Student: The target is the A-AL2 chain of beta-bungarotoxin, a basic phospholipase A2 from Bungarus multicinctus. Its site spans helices near the N-terminus and neighbouring loops, and our minibinder has 68 residues.

Target: NLINFMEMIRYTIPCEKTWGEYADYGCYCGAGGSGRPIDALDRCCYVHDNCYGDAANIRDCNPKTQSYSYKLTKRTIICYGAAGTCARIVCDCDRTAALCFGNSEYIERHKNIDTKRHCR

Starting binder: MSKKTRKKVEKLKKKYNDLLDKLQETFEKRVKENGGSLPEKEVKEFVELGEFILESAGHDIREEIKKD

Predicted starting complex, target first:
Amino acid sequence: NLINFMEMIRYTIPCEKTWGEYADYGCYCGAGGSGRPIDALDRCCYVHDNCYGDAANIRDCNPKTQSYSYKLTKRTIICYGAAGTCARIVCDCDRTAALCFGNSEYIERHKNIDTKRHCR
Amino acid sequence: MSKKTRKKVEKLKKKYNDLLDKLQETFEKRVKENGGSLPEKEVKEFVELGEFILESAGHDIREEIKKD
């Protein structure tokens, strides 16, 4: 679920950054999305949005509220559960995005952009 | 962005980040109290509140930047 995802994001991002700084960034980080992703971090969100879209096609799979089992270790995130299940697929979506956030440059001018003007 | 507006935006970020931290702490406490899981209805309520906080933060920050 999204609360699990928030924990993953806090774990992977630089200590001086907060969750909120990743919730309205570029064209895809946050609510909805359109156009081409504007940088690597935005691409993380684009991929995550599509990952959730694919998971939602599974019967009775609600990516935002699906609880899953995971563990935060020193260097990574471990998702548990059988491959192909809603819980495992959603966990993998969130894990991939959280690790992507931690490995992507944060460009301050791309935060809080006017998506109607800049996201074709 | 002016120095005055930047300070106001940082205050808003802190306000909403503190709310998100409290939400996460409350969620984790409820999960622990309930034996490691929560009913789907209760999870949905936490998720919806989290989304509302984030939407409010985005709105308030964008409005403050517009005043600059």

Tutor: Two binder helices meet that site. Every structure and binding effect here is computed, not measured. Each mutant is built on and compared with the best so far, the working design.

Student: Does changing binder valine 47 to aspartate make a poorer binder?

Tutor: Yes, a far poorer one is predicted. Val47 rests against target Leu2, Lys64 and Thr65, while the mutant has no reliable placement. Burying a charge there is probably costly.

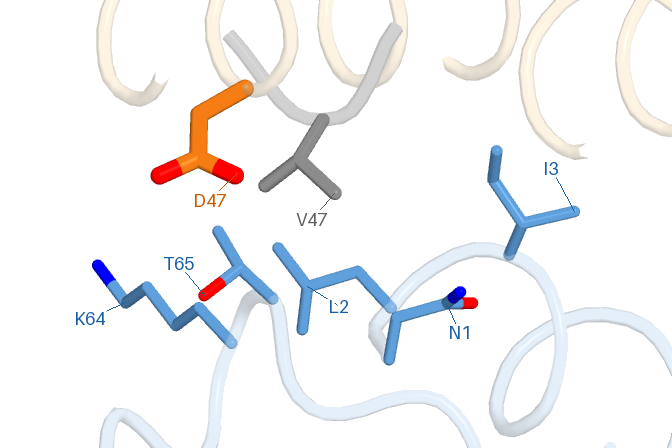
Valine 47 to aspartate, with the old side chain gray, the new one orange, and target residues including Leu2, Lys64 and Thr65 blue. In every panel, a dashed line is a polar contact in that particular model; only those that persist from model to model count as bonds in the text.

Student: Does binding rise after glutamate 51 to phenylalanine?

Tutor: No, predicted binding falls sharply. Glu51 touches target Leu2 and forms a salt bridge with Lys64. The mutant's position is uncertain, but a neutral ring cannot supply that charge pair.

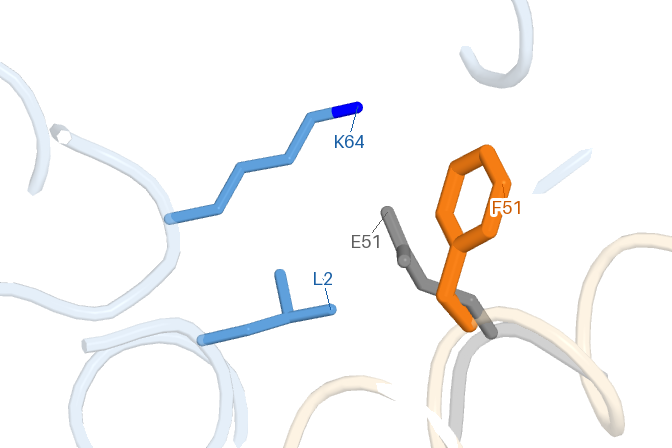
Glutamate 51 to phenylalanine, beside target Leu2 and Lys64.

Student: Up, down or flat for glutamate 40 to arginine with leucine 54 to methionine?

Tutor: Down, in the prediction. Glu40 only grazes target Asn62 and Thr65, whereas Leu54 sits against Trp19 and Ala23. The mutant has no dependable docking, and neither change can be blamed alone.

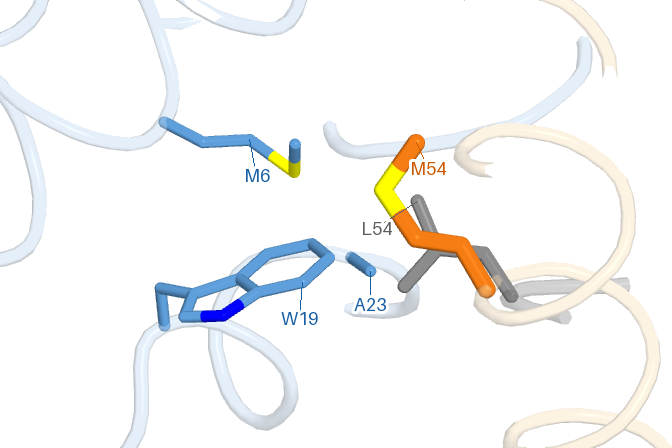
Leucine 54 to methionine, near target Met6, Trp19 and Ala23.

Student: How would the binder fare with phenylalanine 27 to tyrosine?

Tutor: Likely better, and this becomes the working design. The ring still meets target Ile3, and its new hydroxyl plausibly helps by hydrogen bonding to Asn1. Binder Gln24 also gains a hydrogen bond to the target's Ile3 backbone, and binder Ile65 reaches target Asn112.

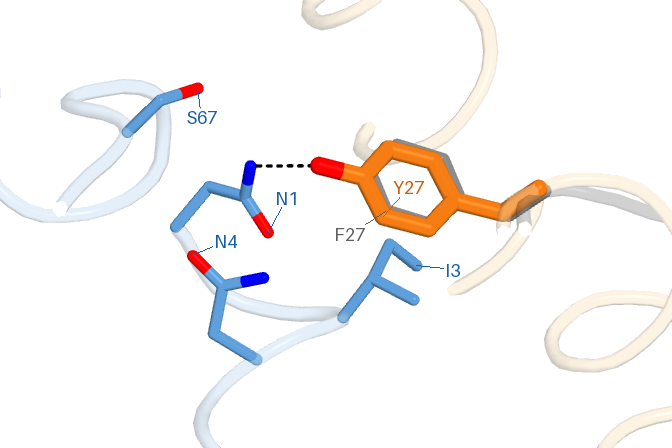
Phenylalanine 27 to tyrosine, among target Asn1, Ile3, Asn4 and Ser67.

Student: Is asparagine 17 to aspartate plus valine 47 to glycine a gain in affinity?

Tutor: No, predicted affinity drops steeply. Asn17 lies against target Thr18, and Val47 against Leu2, Lys64 and Thr65. The mutant cannot be placed confidently. Glycine may leave a cavity and loosen the helix, but the aspartate could also contribute.

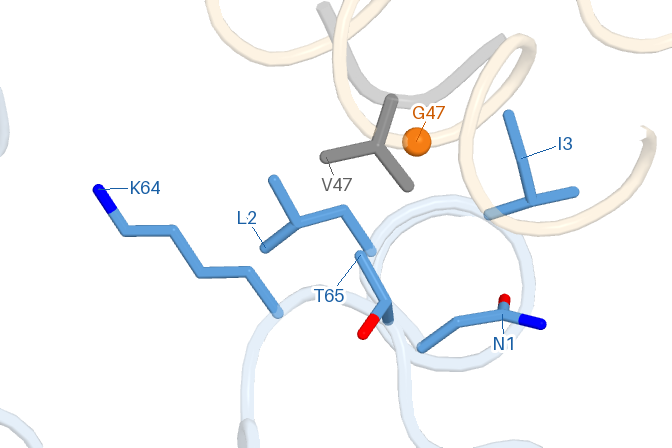
Valine 47 to glycine, near target Leu2, Lys64 and Thr65.

Student: What's glycine 58 to lysine likely to do to binding?

Tutor: It is predicted to enhance it, so Lys58 stays. Glycine hardly reaches target Asp24, whereas lysine lies against it, probably helped by their opposite charges. Binder Gln24 loses its backbone hydrogen bond to target Ile3.

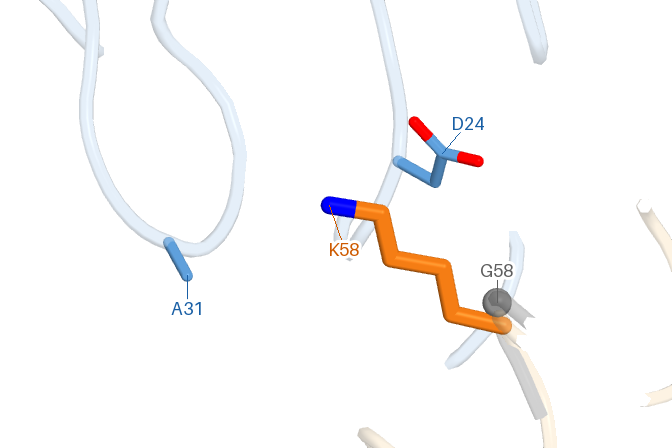
Glycine 58 to lysine, with target Asp24 and Ala31.

Student: Is the asparagine 17 to threonine mutant a poorer binder?

Tutor: No, it is predicted to be equivalent, so Asn17 remains. Either small polar side chain leans on target Thr18. Meanwhile, binder Glu51 shifts its packing from target Leu2 to Lys64.

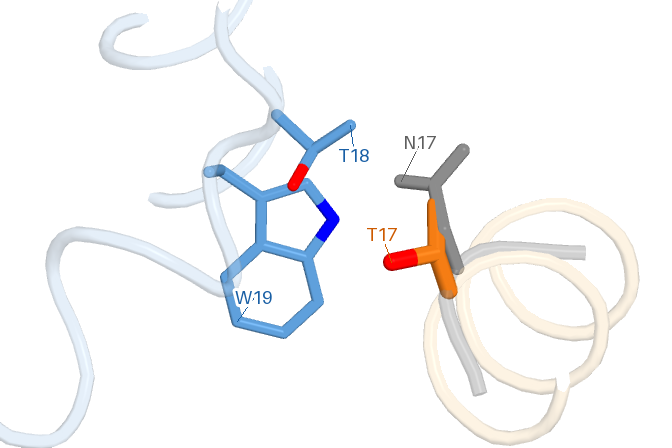
Asparagine 17 to threonine, beside target Thr18 and Trp19.

Student: Does binding rise with arginine 62 to glutamate?

Tutor: No, computed binding falls a long way. Arg62 forms a salt bridge with target Asp24, contacts Asn112 and hydrogen bonds to the Ile113 backbone. Glutamate loses these and probably repels Asp24. Binder Ile65 also leaves target Asn112.

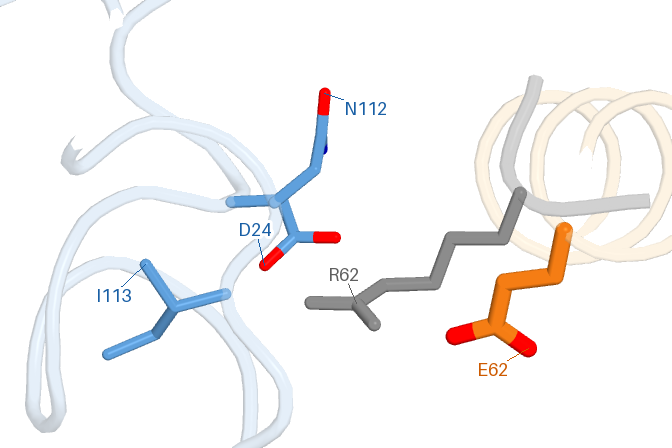
Arginine 62 to glutamate, with target Asp24, Asn112 and Ile113.

Student: Up, down or flat for tyrosine 27 to asparagine?

Tutor: Far down, as modelled. Tyrosine engages target Asn1 and Ile3, while this mutant has no trustworthy bound arrangement. Asparagine can hydrogen bond, but presumably lacks the ring's reach and packing surface.

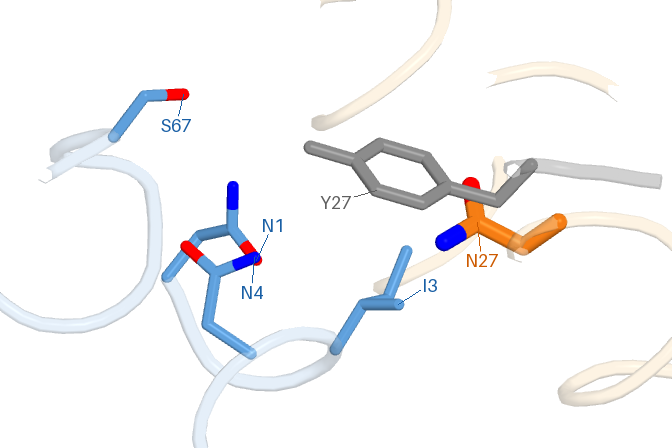
Tyrosine 27 to asparagine, near target Asn1 and Ile3.

Student: Were the binder to carry tyrosine 27 to isoleucine, how would it fare?

Tutor: Likely far worse than the working design. Its placement is uncertain too. Isoleucine offers neither a hydroxyl for target Asn1 nor a flat ring for Ile3, suggesting that hydrophobicity alone is insufficient.

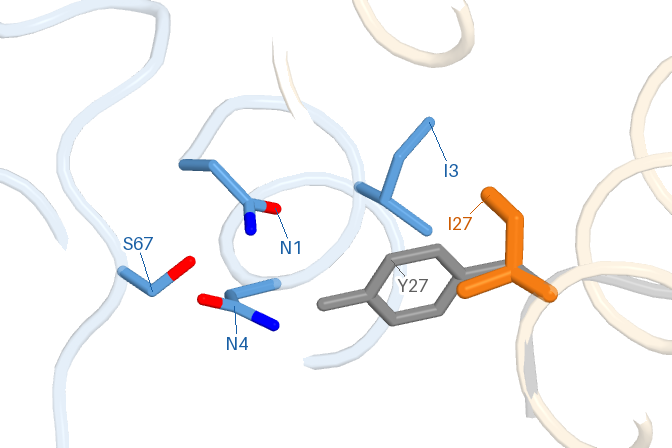
Tyrosine 27 to isoleucine, laid onto the earlier design's pose beside target Asn1 and Ile3.

Student: Does glutamate 51 to aspartate gain affinity?

Tutor: No, it reduces predicted affinity. The salt bridge to target Lys64 survives, but the shorter side chain packs against that lysine instead of Leu2. Glutamate's length seems to fit better, though a similar packing shift was harmless in the Thr17 mutant.

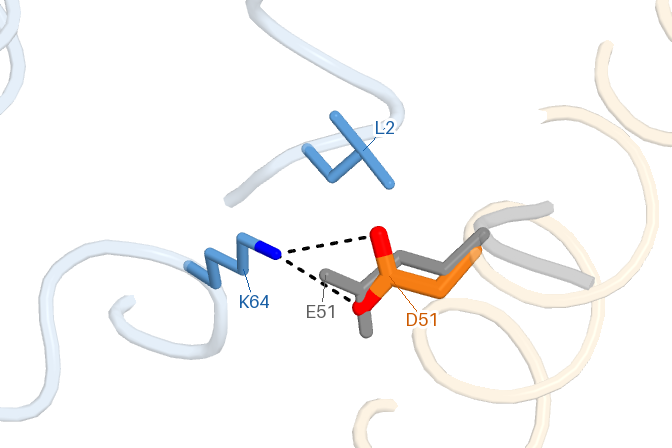
Glutamate 51 to aspartate, with target Leu2 and Lys64.

Student: What's tyrosine 27 to phenylalanine likely to do?

Tutor: Diminish binding, by prediction. The ring keeps its contact with target Ile3 but loses the hydrogen bond to Asn1, which supports a role for the hydroxyl.

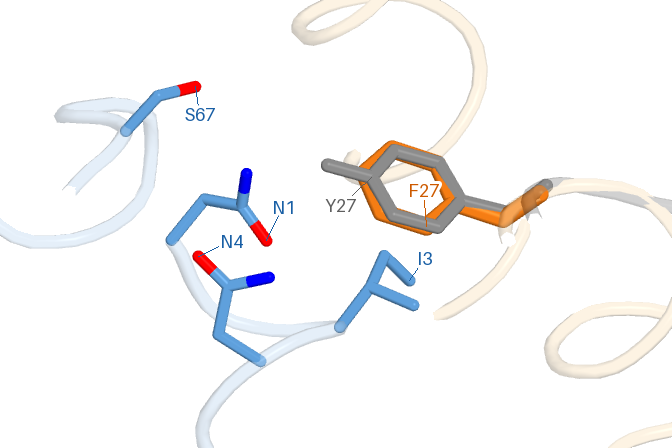
Tyrosine 27 to phenylalanine, beside target Asn1 and Ile3.

Student: Does lysine 13 to aspartate give a poorer binder?

Tutor: No, a better one is predicted, and the working design takes Asp13. Lysine pairs with target Glu21 but sits near the like-charged Lys111. Aspartate reverses this, bridging to Lys111 while lying near Glu21. The contacts alone don't explain why that trade pays.

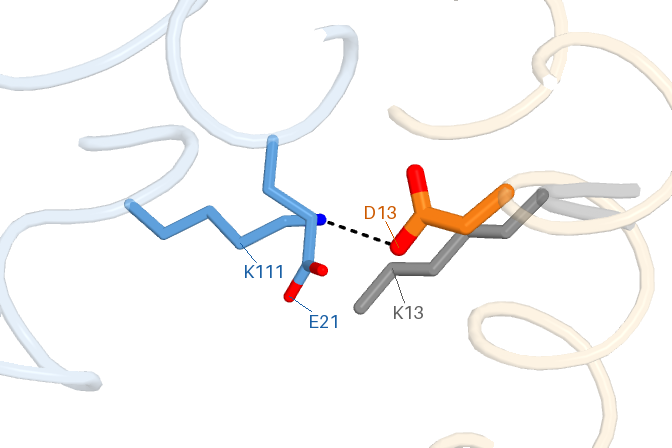
Lysine 13 to aspartate, with target Glu21 and Lys111.

Student: Does binding rise after glutamate 28 to asparagine together with glycine 50 to alanine?

Tutor: Yes, predicted binding rises, and both are carried forward. Asn28 replaces a like-charge encounter with target Glu7 with a hydrogen bond. Ala50 brushes target Leu2, Ile3 and Met6, where glycine has no steady contact, and may steady the helix. Binder Phe46 also gains contact with target Ile3. The credit can't be divided between the changes.

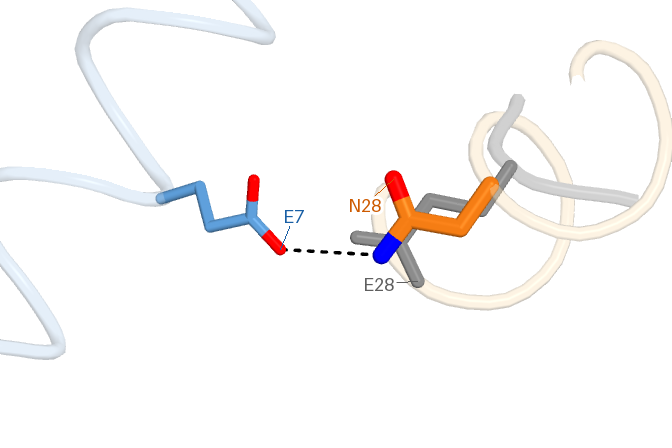
Glutamate 28 to asparagine, beside target Glu7.

Student: Up, down or flat for lysine 44 to glutamate?

Tutor: Flat, as computed, so Lys44 stays. Both side chains rest on target Thr65, which is neutral and seemingly indifferent to the charge reversal.

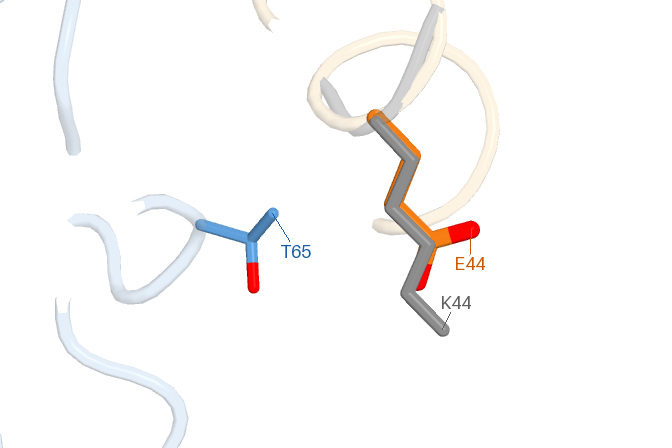
Lysine 44 to glutamate, beside target Thr65.

Student: How would the binder fare with alanine 50 to tyrosine?

Tutor: Likely on par, so Ala50 remains. Tyrosine presses against target Leu2, Ile3, Met6 and Trp19, and hydrogen bonds to Trp19. Binder Gln24, Tyr27 and Glu51 gain contacts with target Met6, Asn4 and Leu2 respectively, while binder Phe46 loses target Ile3. Why the extra contacts bring no benefit is unclear.

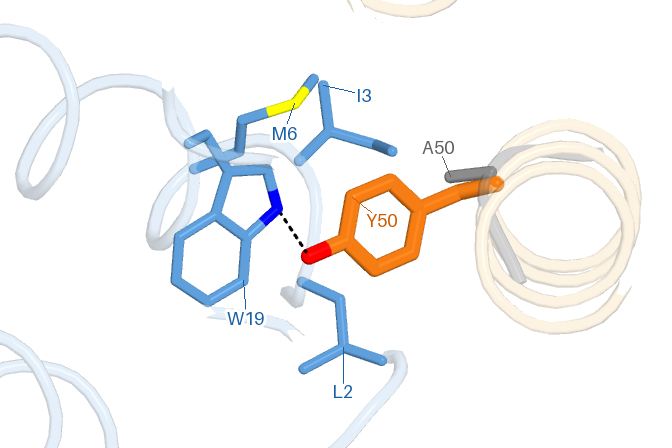
Alanine 50 to tyrosine, among target Leu2, Ile3, Met6 and Trp19.

Student: Which design is best overall?

Tutor: The one carrying Asp13, Tyr27, Asn28, Ala50 and Lys58. It is predicted to bind far better than the start, with a confidently modelled interface.

Final binder: MSKKTRKKVEKLDKKYNDLLDKLQETYNKRVKENGGSLPEKEVKEFVELAEFILESAKHDIREEIKKD

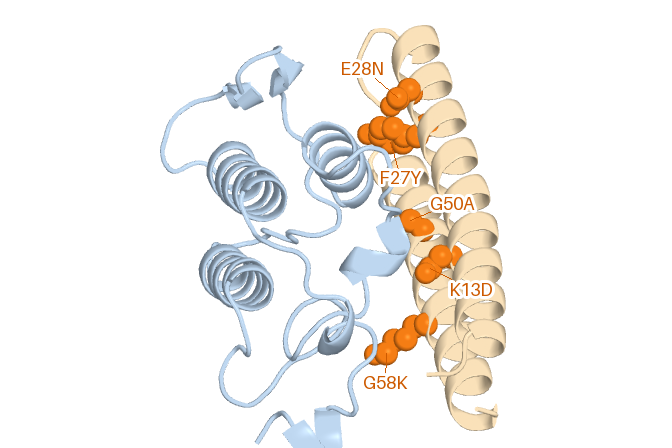
The final complex, with the target pale blue, the binder pale orange and side chains that differ from the start as orange spheres.

Student: So what does this target want from a binder?

Tutor: On the binder's first helix, the predictions favor a hydroxyl-bearing ring at 27 for target Asn1 and Ile3, and aspartate at 13 for Lys111. On the second, they favor nonpolar valine at 47 against target Leu2, glutamate at 51 for Lys64, and lysine at 58 and arginine at 62 around Asp24. Neutral asparagine at binder position 28 and alanine at 50 are favored as a pair.

Binder positions 17, 44 and 50 appear to allow some variety. The predictions argue against acids at 47 or 62, a ring or shorter acid at 51, and giving up either the ring or the hydroxyl at 27.